Q: The target is a putative bacterial enzyme, and this sequence may be only one domain of it. What is known about it here?
Target: MNMSANLNPRPVSVSFVEMDEIVQPSDLNINGSIFGGYLMSLMDKAGGISAFKHCGVNVVTVSVDQLVFKNPAPAGTVLSVKASVNRAFHTSMEVGILVTGLKPGESKETKLCSAYITYVAIGADGRPIPVPPSLPETPEQIRRFREAEVRRSARLALAERLAAQQ
The binder is a 72-residue minibinder, which starts as this sequence.
Starting binder: DLKNVTKDELFNKVKNKDLDFVFDLVEEFEDSKEIQKVLVEFSKMIITNDDDEEKIKELAKKFEELLKKLKQ

Predicted starting complex, target first:
Amino acid sequence: MNMSANLNPRPVSVSFVEMDEIVQPSDLNINGSIFGGYLMSLMDKAGGISAFKHCGVNVVTVSVDQLVFKNPAPAGTVLSVKASVNRAFHTSMEVGILVTGLKPGESKETKLCSAYITYVAIGADGRPIPVPPSLPETPEQIRRFREAEVRRSARLALAERLAAQQ
Amino acid sequence: DLKNVTKDELFNKVKNKDLDFVFDLVEEFEDSKEIQKVLVEFSKMIITNDDDEEKIKELAKKFEELLKKLKQ
Repeated sequence: MNMSANLNPRPVSVSFVEMDEIVQPSDLNINGSIFGGYLMSLMDKAGGISAFKHCGVNVVTVSVDQLVFKNPAPAGTVLSVKASVNRAFHTSMEVGILVTGLKPGESKETKLCSAYITYVAIGADGRPIPVPPSLPETPEQIRRFREAEVRRSARLALAERLAAQQ
Repeated sequence: DLKNVTKDELFNKVKNKDLDFVFDLVEEFEDSKEIQKVLVEFSKMIITNDDDEEKIKELAKKFEELLKKLKQ
């Protein structure tokens, strides 16, 4: 099967991921809250799966934008990690990831962490390959689709400015 | 004015692949499922480079008809 024949546009919903985890005592920092590195690893796992569901091939993590830790979470918190592709570009995809937690004894989930992670699809030779366009279908998906271009443009502009200082 | 877009204006915007204009309309009419369905179809046509002018005309006519009903 030819990869170019599989570039038909995909609706954003194909990329939905939800993963549940329970915070273990071994996942805590010295302050008794979930370790940031562990949260980042969960987010990267969910984001990579989301990008894979969109493009059907192996992906690599390229960048992380706007990583925000909002609330602490003790051991026993049940995490919900949700991810979906905001926008596909030529060989890359921006995935939005939100982590919420249901703490022991509570009835409402709390936002714990969010980020935008950019993945690149790679072929068997390790080179970037094209991905299908993403099709936003709801106002929320459209807003995320538009915002992904803003983050990408800012990232590229910053890189260009820094290179020019040489 | 986004509330008074004509079928001819919308046809020209979609033909010129003005995705931002279509997305602005989606936000303006977020409370109408029928209008949103038409606008989402326009966004799909722009994203996929579908240049079917007869389809664009039919959808633009449908948008204008739905807009009239909304104003009644």

A: Only the sequence and a modelled complex. The structures and the outcomes below are all computed, not measured, so any of them could be wrong.

Q: Where on the target does the binder sit?

A: On a patch near the end of the target's chain. A proline-rich loop, P133 to T138, leads into a helix that carries P139, I142, F145 and R146, and P9 lies close to the loop. The patch is mostly greasy, with a negative charge at E137 and a positive one at R146. The binder faces it with helices 2 and 3.

Q: Trial 1 pairs two edits on helix 3, V40L and I47V. V40 touches the target's E137, and I47 lies against L135, P136 and F145. Explain what the pair does to the binding of the binder.

A: It impairs binding, by prediction. The model no longer settles on a reliable pose, so there are no new contacts to compare. I47V does shorten a greasy side chain on a greasy surface, which may contribute, but the two edits can't be separated. The starting design stays the current lead.

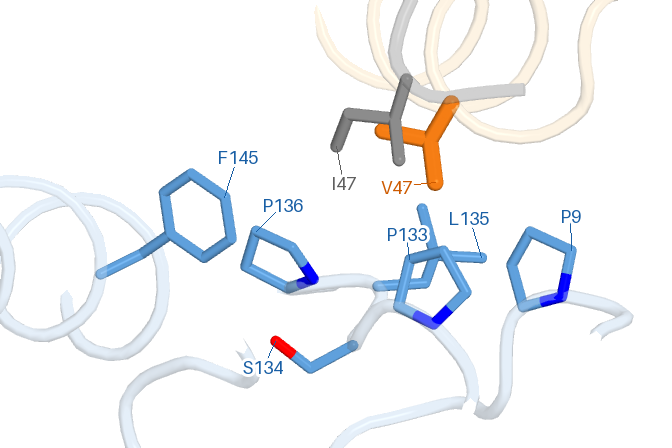
Close-up of I47V, with the old side chain gray, the new one orange, and the target's P9, P133, S134, L135, P136 and F145 blue. Throughout, dashed lines are the polar contacts of just the one model drawn; a bond that most other predictions lack is treated as absent in the text.

Q: Trial 2 is a single edit, T48F, further along helix 3. T48 touches the target's P9. How is the thermodynamic favourability of binding affected by T48F?

A: It goes down a long way, by prediction. Again no dependable pose emerges. The likely reason is size: a bulky ring replaces a small side chain where helix 3 passes P9. The lead is unchanged.

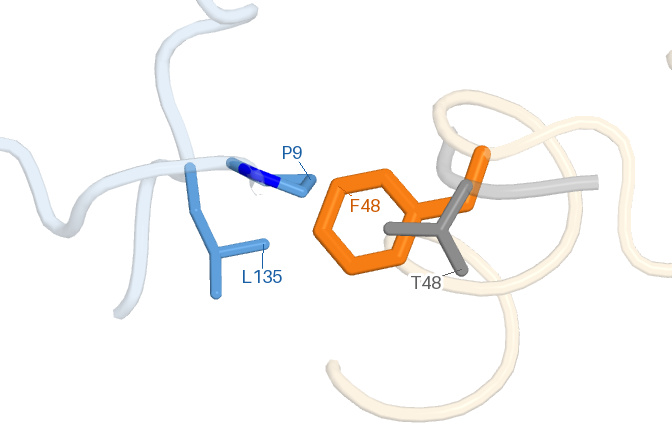
Close-up of T48F beside the target's P9 and L135.

Q: Trial 3 makes the same position smaller, with T48S, and adds D20S on helix 2. D20 forms a salt bridge with the target's R146. Would you expect these edits to destabilise the binder–target complex?

A: No, its stability likely stays about the same. S20 keeps a hydrogen bond to R146 in place of the salt bridge. S48 makes only slight contact with P9, while the binder's I47 now reaches P9. That exchange may be why little changes overall. The edits are not carried forward.

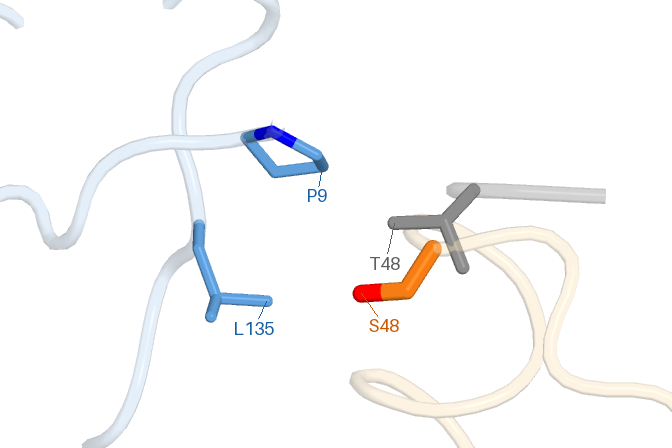
Close-up of T48S beside the target's P9 and L135.

Q: Trial 4 keeps T48S but pairs it with S43T, also on helix 3. S43 has only a faint contact with the target's P136. Could you give me your best estimate of whether the pair strengthens, weakens or preserves binding to the target?

A: Strengthens, and by a large margin, by this estimate. T43 now rests against the target's I142, V40 gains T138 and I47 gains P9, although D20 loses its salt bridge with R146. Threonine's extra methyl group probably helps at position 43. T48S brought no visible gain in trial 3, which points towards S43T, but D20S was present there too, so the credit isn't settled. Both edits enter the current lead.

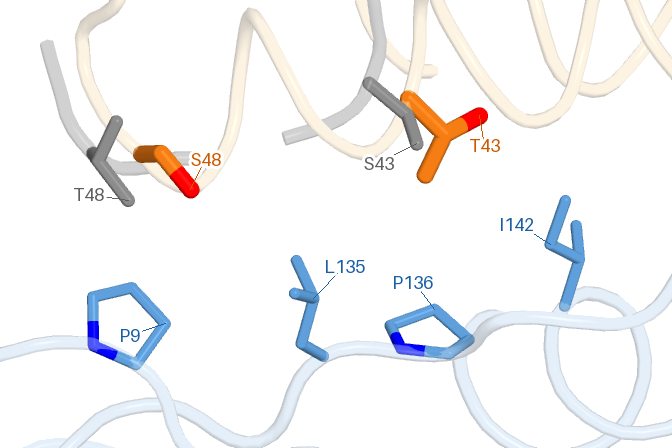
Close-up of T48S and S43T near the target's P9, L135, P136 and I142.

Q: Trial 5 moves to helix 2, with F23M and E27F. F23 lies against the target's I142, F145 and R146, and E27 forms a salt bridge with R146. Explain what these edits do to the binding of the binder.

A: They impair binding severely, by prediction, and the model finds no trustworthy pose. The pair removes both an aromatic ring and a negative charge near R146, so either loss could matter. The contacts can't say which. The lead stays as it was.

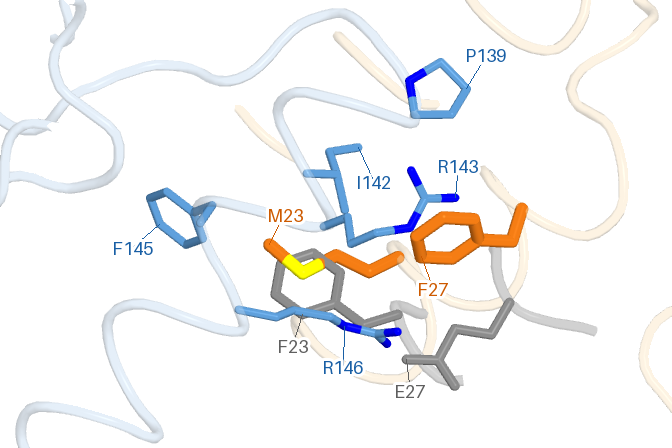
Close-up of F23M and E27F near the target's P139, I142, R143, F145 and R146.

Q: Trial 6 combines N16D on helix 1, E27I on helix 2 and Q36H on helix 3. N16 has no steady contact with the target, E27 pairs with R146, and Q36 touches P139. How is the thermodynamic favourability of binding affected by the three together?

A: It goes up, by prediction. The binder shifts on the surface. I27 settles against the target's P139 and I142, and H36 forms a hydrogen bond to the backbone of E137. D20 regains its salt bridge with R146, F23 reaches P136, and E30 reaches P139. In exchange, V40 loses T138, T43 loses I142 and K44 loses E137. A greasy side chain at position 27 plausibly suits its greasy neighbours, but no single edit can claim the gain. D16 still touches nothing. All three join the current lead.

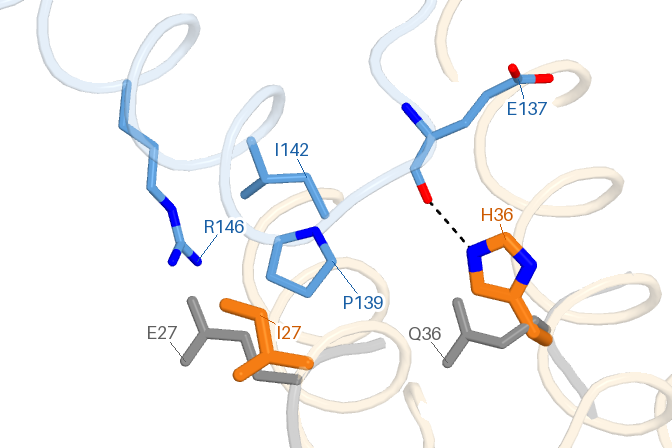
Close-up of E27I and Q36H near the target's E137, P139, I142 and R146, with the old binder laid onto the new pose.

Q: Trial 7 makes two edits on helix 3, K44R and I47N. In the new pose K44 touches the target's L135, and I47 touches P9 and P133. Would you expect them to destabilise the complex?

A: Yes, the complex is likely destabilised, and strongly. R44 still touches L135, but N47 keeps only P9, and T43 loses L135. A polar side chain at position 47 is a poor match for the prolines around it, which probably accounts for much of the damage, though K44R is not cleared. Neither edit is kept.

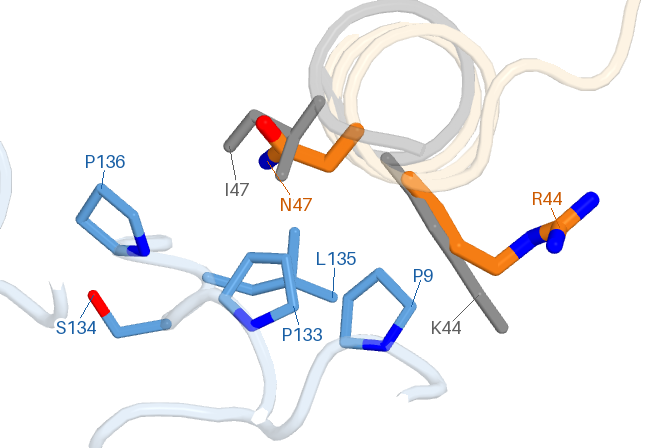
Close-up of I47N and K44R near the target's P9, P133, S134, L135 and P136.

Q: Trial 8 pairs D20N with E30L, which lies in the loop after helix 2. D20 holds R146 twice, through a salt bridge and through a hydrogen bond from its own backbone. E30 touches P139. Could you give me your best estimate of whether the pair strengthens, weakens or preserves binding?

A: Weakens, by this estimate. N20 keeps a hydrogen bond to R146 but, being neutral, can't form the salt bridge. L30 stays on P139, and H36 now also lies against E137. The lost charge pairing is a possible reason, yet D20S did little harm in the starting pose, so E30L may share the blame. The lead stands.

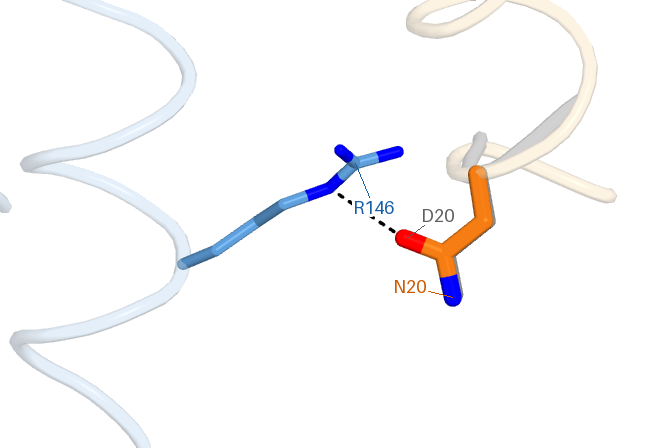
Close-up of D20N beside the target's R146.

Q: Trial 9 combines I27E with T43N. I27 rests on the target's P139 and I142, and T43 on L135. Explain what these edits do to the binding of the binder.

A: They impair binding badly, by prediction, and the pose shifts. E27 forms a salt bridge with R146 and still touches I142, but leaves P139. N43 stays on L135 and adds a hydrogen bond to the backbone of P136. V26, D31 and I35 move onto P139, while E30 leaves it, V40 loses E137 and K44 loses L135. The new polar contacts apparently don't repay the loss of a greasy side chain at position 27, though T43N may add to the harm. Neither edit is carried forward.

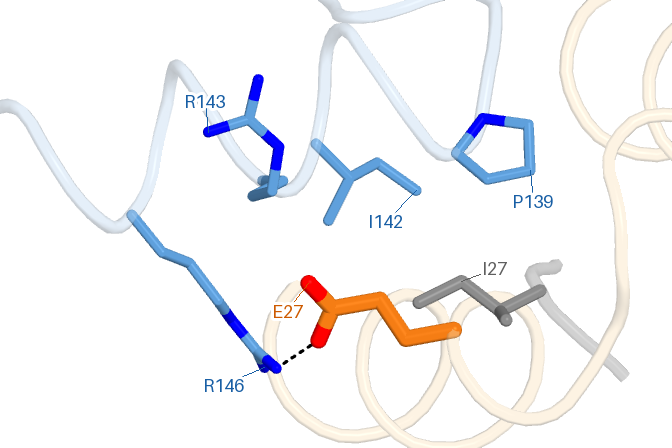
Close-up of I27E near the target's P139, I142, R143 and R146.

Q: Trial 10 pairs F23W with H36Y. F23 touches the target's P136, I142, F145 and R146, and H36 makes its hydrogen bond to the backbone of E137. How is the thermodynamic favourability of binding affected?

A: It is roughly unaffected, by prediction. W23 keeps all four of F23's contacts. Y36 gives up the hydrogen bond and touches P139 instead. Nearby, E30 gains a salt bridge with R143, V26 gains P139, and I27 swaps P139 for R143, while I47 loses P133 and S48 loses P9. Gains and losses may simply cancel. The lead keeps F23 and H36.

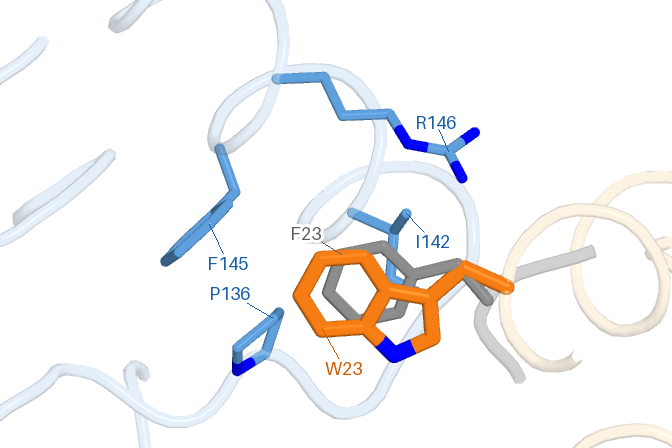
Close-up of F23W near the target's P136, I142, F145 and R146.

Q: Trial 11 makes three edits: F23M, I27L and V40I. F23 and I27 have the contacts already described, and V40 touches E137. Would you expect them to destabilise the complex?

A: Yes, the complex is likely destabilised. M23 loses P136 but keeps I142, F145 and R146. L27 and I40 keep their predecessors' contacts, and L19 gains F145. Swapping a flat aromatic ring for a flexible chain at position 23 may be part of the cost, but the three edits can't be told apart. None is kept.

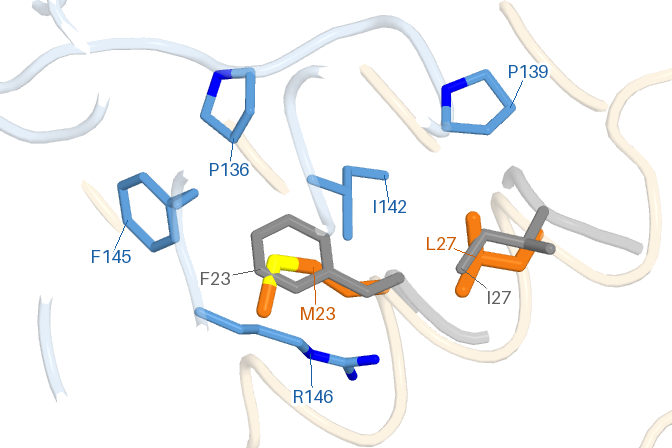
Close-up of F23M and I27L near the target's P136, P139, I142, F145 and R146.

Q: Trial 12 tests position 23 alone, with F23Y. The ring stays and a hydroxyl is added. Could you give me your best estimate of whether it strengthens, weakens or preserves binding?

A: Weakens, and greatly, by this estimate. Y23 keeps P136, I142 and F145 but loses R146. Elsewhere H36 loses its hydrogen bond to E137's backbone and T43 loses L135. As a lone edit, F23Y owns this result. The added polar group probably sits badly among greasy neighbours. F23 stays in the lead.

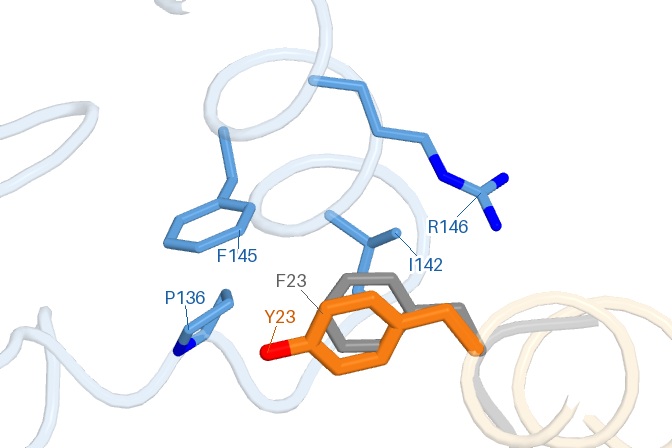
Close-up of F23Y near the target's P136, I142, F145 and R146.

Q: Trial 13 brings D20S, I27D and I47V together. D20 holds R146, I27 lies on P139 and I142, and I47 touches P9 and P133. Explain what the three do to the binding of the binder.

A: They impair binding heavily, by prediction, with no pose the model can stand behind. Putting a charged aspartate where I27 meets greasy residues is a plausible cause, but the edits came together and there are no contacts to judge by. The lead is unchanged.

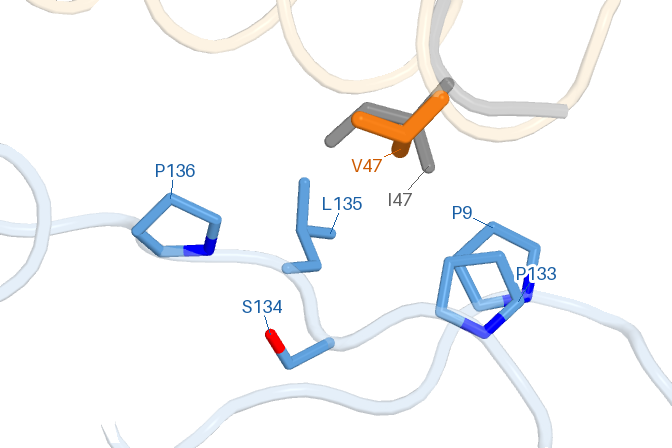
Close-up of I47V near the target's P9, P133, S134, L135 and P136.

Q: Trial 14 is a single edit in the loop, E30N. E30 touches the target's P139. How is the thermodynamic favourability of binding affected by E30N?

A: It goes up, by prediction. N30 touches P139 just as E30 does, so the contacts don't explain the improvement. Because the edit stands alone, the gain does belong to it. N30 joins the current lead.

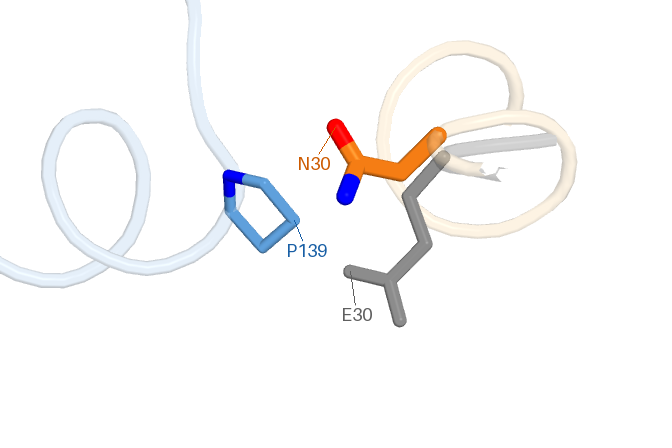
Close-up of E30N beside the target's P139.

Q: Trial 15 is E53K, on helix 4. E53 has no steady contact with the target. Would you expect this charge reversal to destabilise the complex?

A: No, complex stability likely stays about the same. K53 doesn't touch the target either, and a surface change this far from the interface would be expected to matter little. The lead keeps E53.

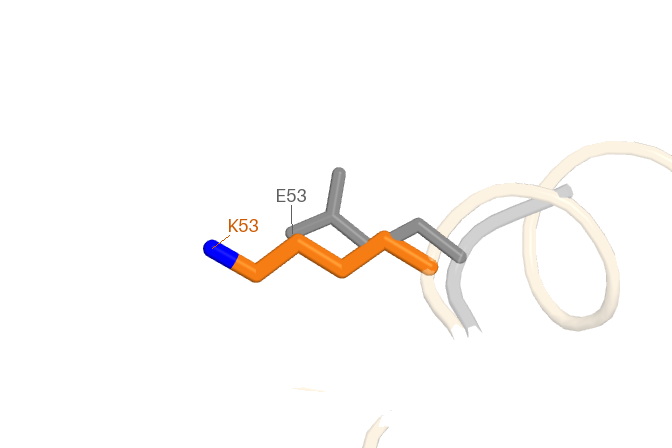
Close-up of E53K, with no target residue close enough to be drawn.

Q: Trial 16 combines D20W, N30F and I47S. The old residues hold R146, touch P139, and touch P9 and P133, in that order. Could you give me your best estimate of whether they strengthen, weaken or preserve binding?

A: Weaken, by a wide margin, by this estimate. No reliable pose survives. The set removes the charge that pairs with R146 and puts a small polar side chain at position 47, and either change could hurt. The blame can't be divided. Nothing is carried forward.

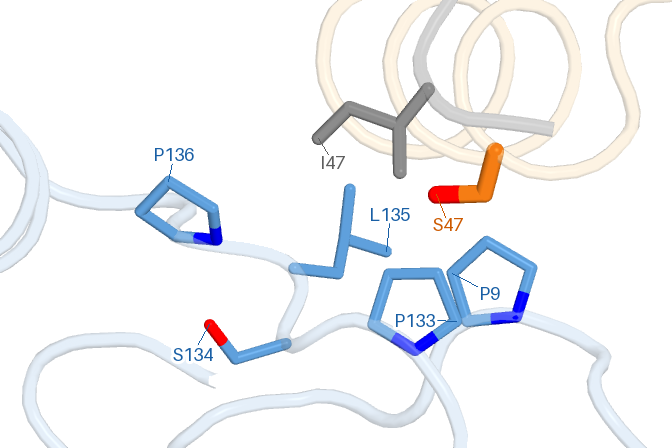
Close-up of I47S near the target's P9, P133, S134, L135 and P136, with the variant laid onto the earlier design's pose.

Q: Trial 17 pairs F42L with I47L, both on helix 3. F42 has no steady contact with the target, and I47 touches P9 and P133. Explain what the pair does to the binding of the binder.

A: It enhances binding, by prediction. L47 keeps P9 and P133 and adds L135. V40 also gains L135, and K44 gains P9. L42 still doesn't touch the target. A leucine at position 47 seems to suit this greasy stretch, though F42L could be helping indirectly. Both edits enter the current lead.

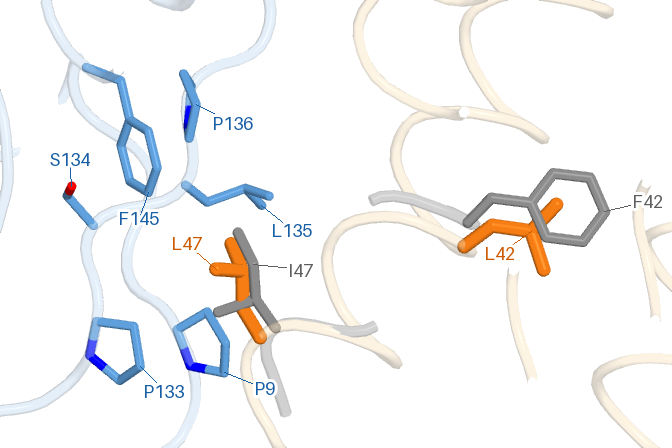
Close-up of I47L and F42L near the target's P9, P133, S134, L135, P136 and F145.

Q: Trial 18 is S48R alone. S48 touches the target's P9. How is the thermodynamic favourability of binding affected by S48R?

A: It goes down, by prediction. R48 still touches P9, but K44 loses its contact there. As with T48F, a large side chain probably crowds a place that accepts small ones. S48 stays.

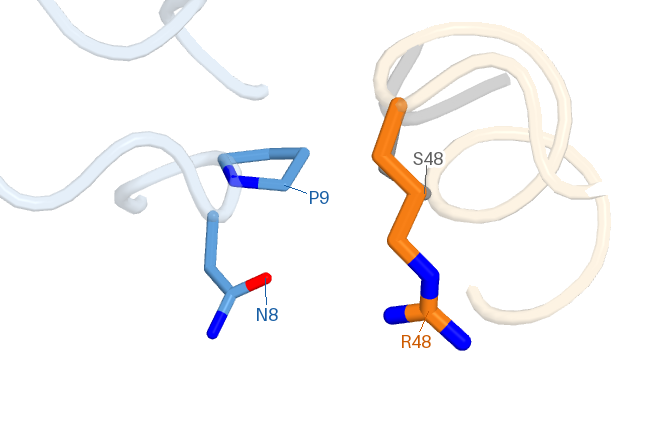
Close-up of S48R near the target's N8 and P9.

Q: Trial 19 is L19H, at the start of helix 2. L19 lies against the target's F145. Would you expect it to destabilise the complex?

A: Yes, the complex is likely destabilised, and strongly. The pose shifts, and H19 ends up against G76 and P104, with a hydrogen bond to G76's backbone. V40 loses L135 and L47 loses P9. Replacing a greasy side chain with a more polar one probably costs the fit against F145. L19 stays.

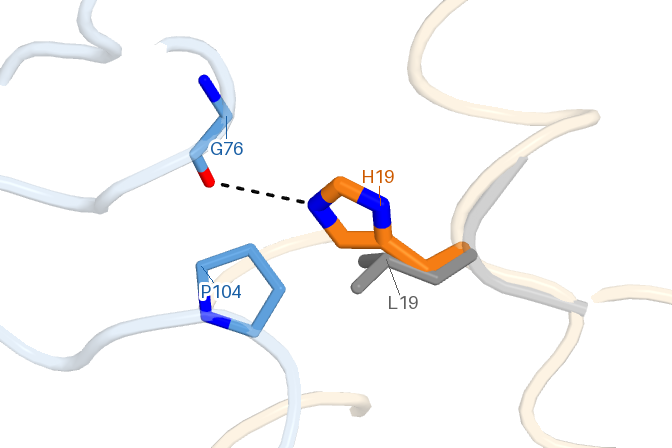
Close-up of L19H near the target's G76 and P104, with the old binder laid onto the new pose.

Q: Which design comes out best, then?

A: The lead from trial 17, predicted to bind far better than the start. It carries N16D, E27I, E30N, Q36H, F42L, S43T, I47L and T48S.
Final binder: DLKNVTKDELFNKVKDKDLDFVFDLVIEFNDSKEIHKVLVELTKMILSNDDDEEKIKELAKKFEELLKKLKQ

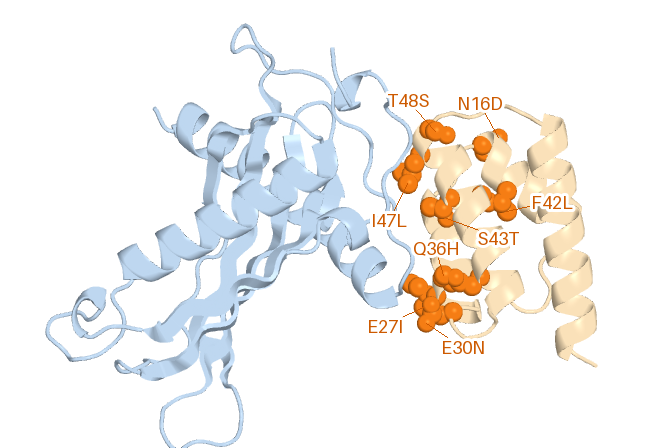
The whole final complex, with the target pale blue, the binder pale orange, and the side chains that differ from the start shown as orange spheres.

Q: What does this target want from a binder?

A: The predictions favor a greasy core with a charged edge. On helix 2, position 23 is best left as phenylalanine: tyrosine alone is very costly, methionine appears only in losing sets, and tryptophan passes alongside H36Y. Position 27 favors isoleucine, and the sets that put an acid there after the pose shift do badly. Position 19 wants leucine, facing F145.

For the target's R146, D20 and D24 supply negative charge. D24 is never tested, and the evidence on D20 is mixed, since serine is tolerated in the starting pose while asparagine appears in a losing pair.

On helix 3, position 47 favors a large greasy side chain. Leucine appears in a winning pair, while valine, asparagine and serine appear only in losing sets. Position 48 should stay small, because phenylalanine and arginine both hurt on their own. Threonine at 43 and histidine at 36 belong to improved designs, but neither is proven alone. V40 and K44 add contacts with the loop and are best left as they are, since their replacements appear only in losing sets.

In the loop, asparagine at position 30 helps by itself, for reasons the contacts don't show. Above all, the predictions advise against polar groups in the greasy core and bulk beside P9.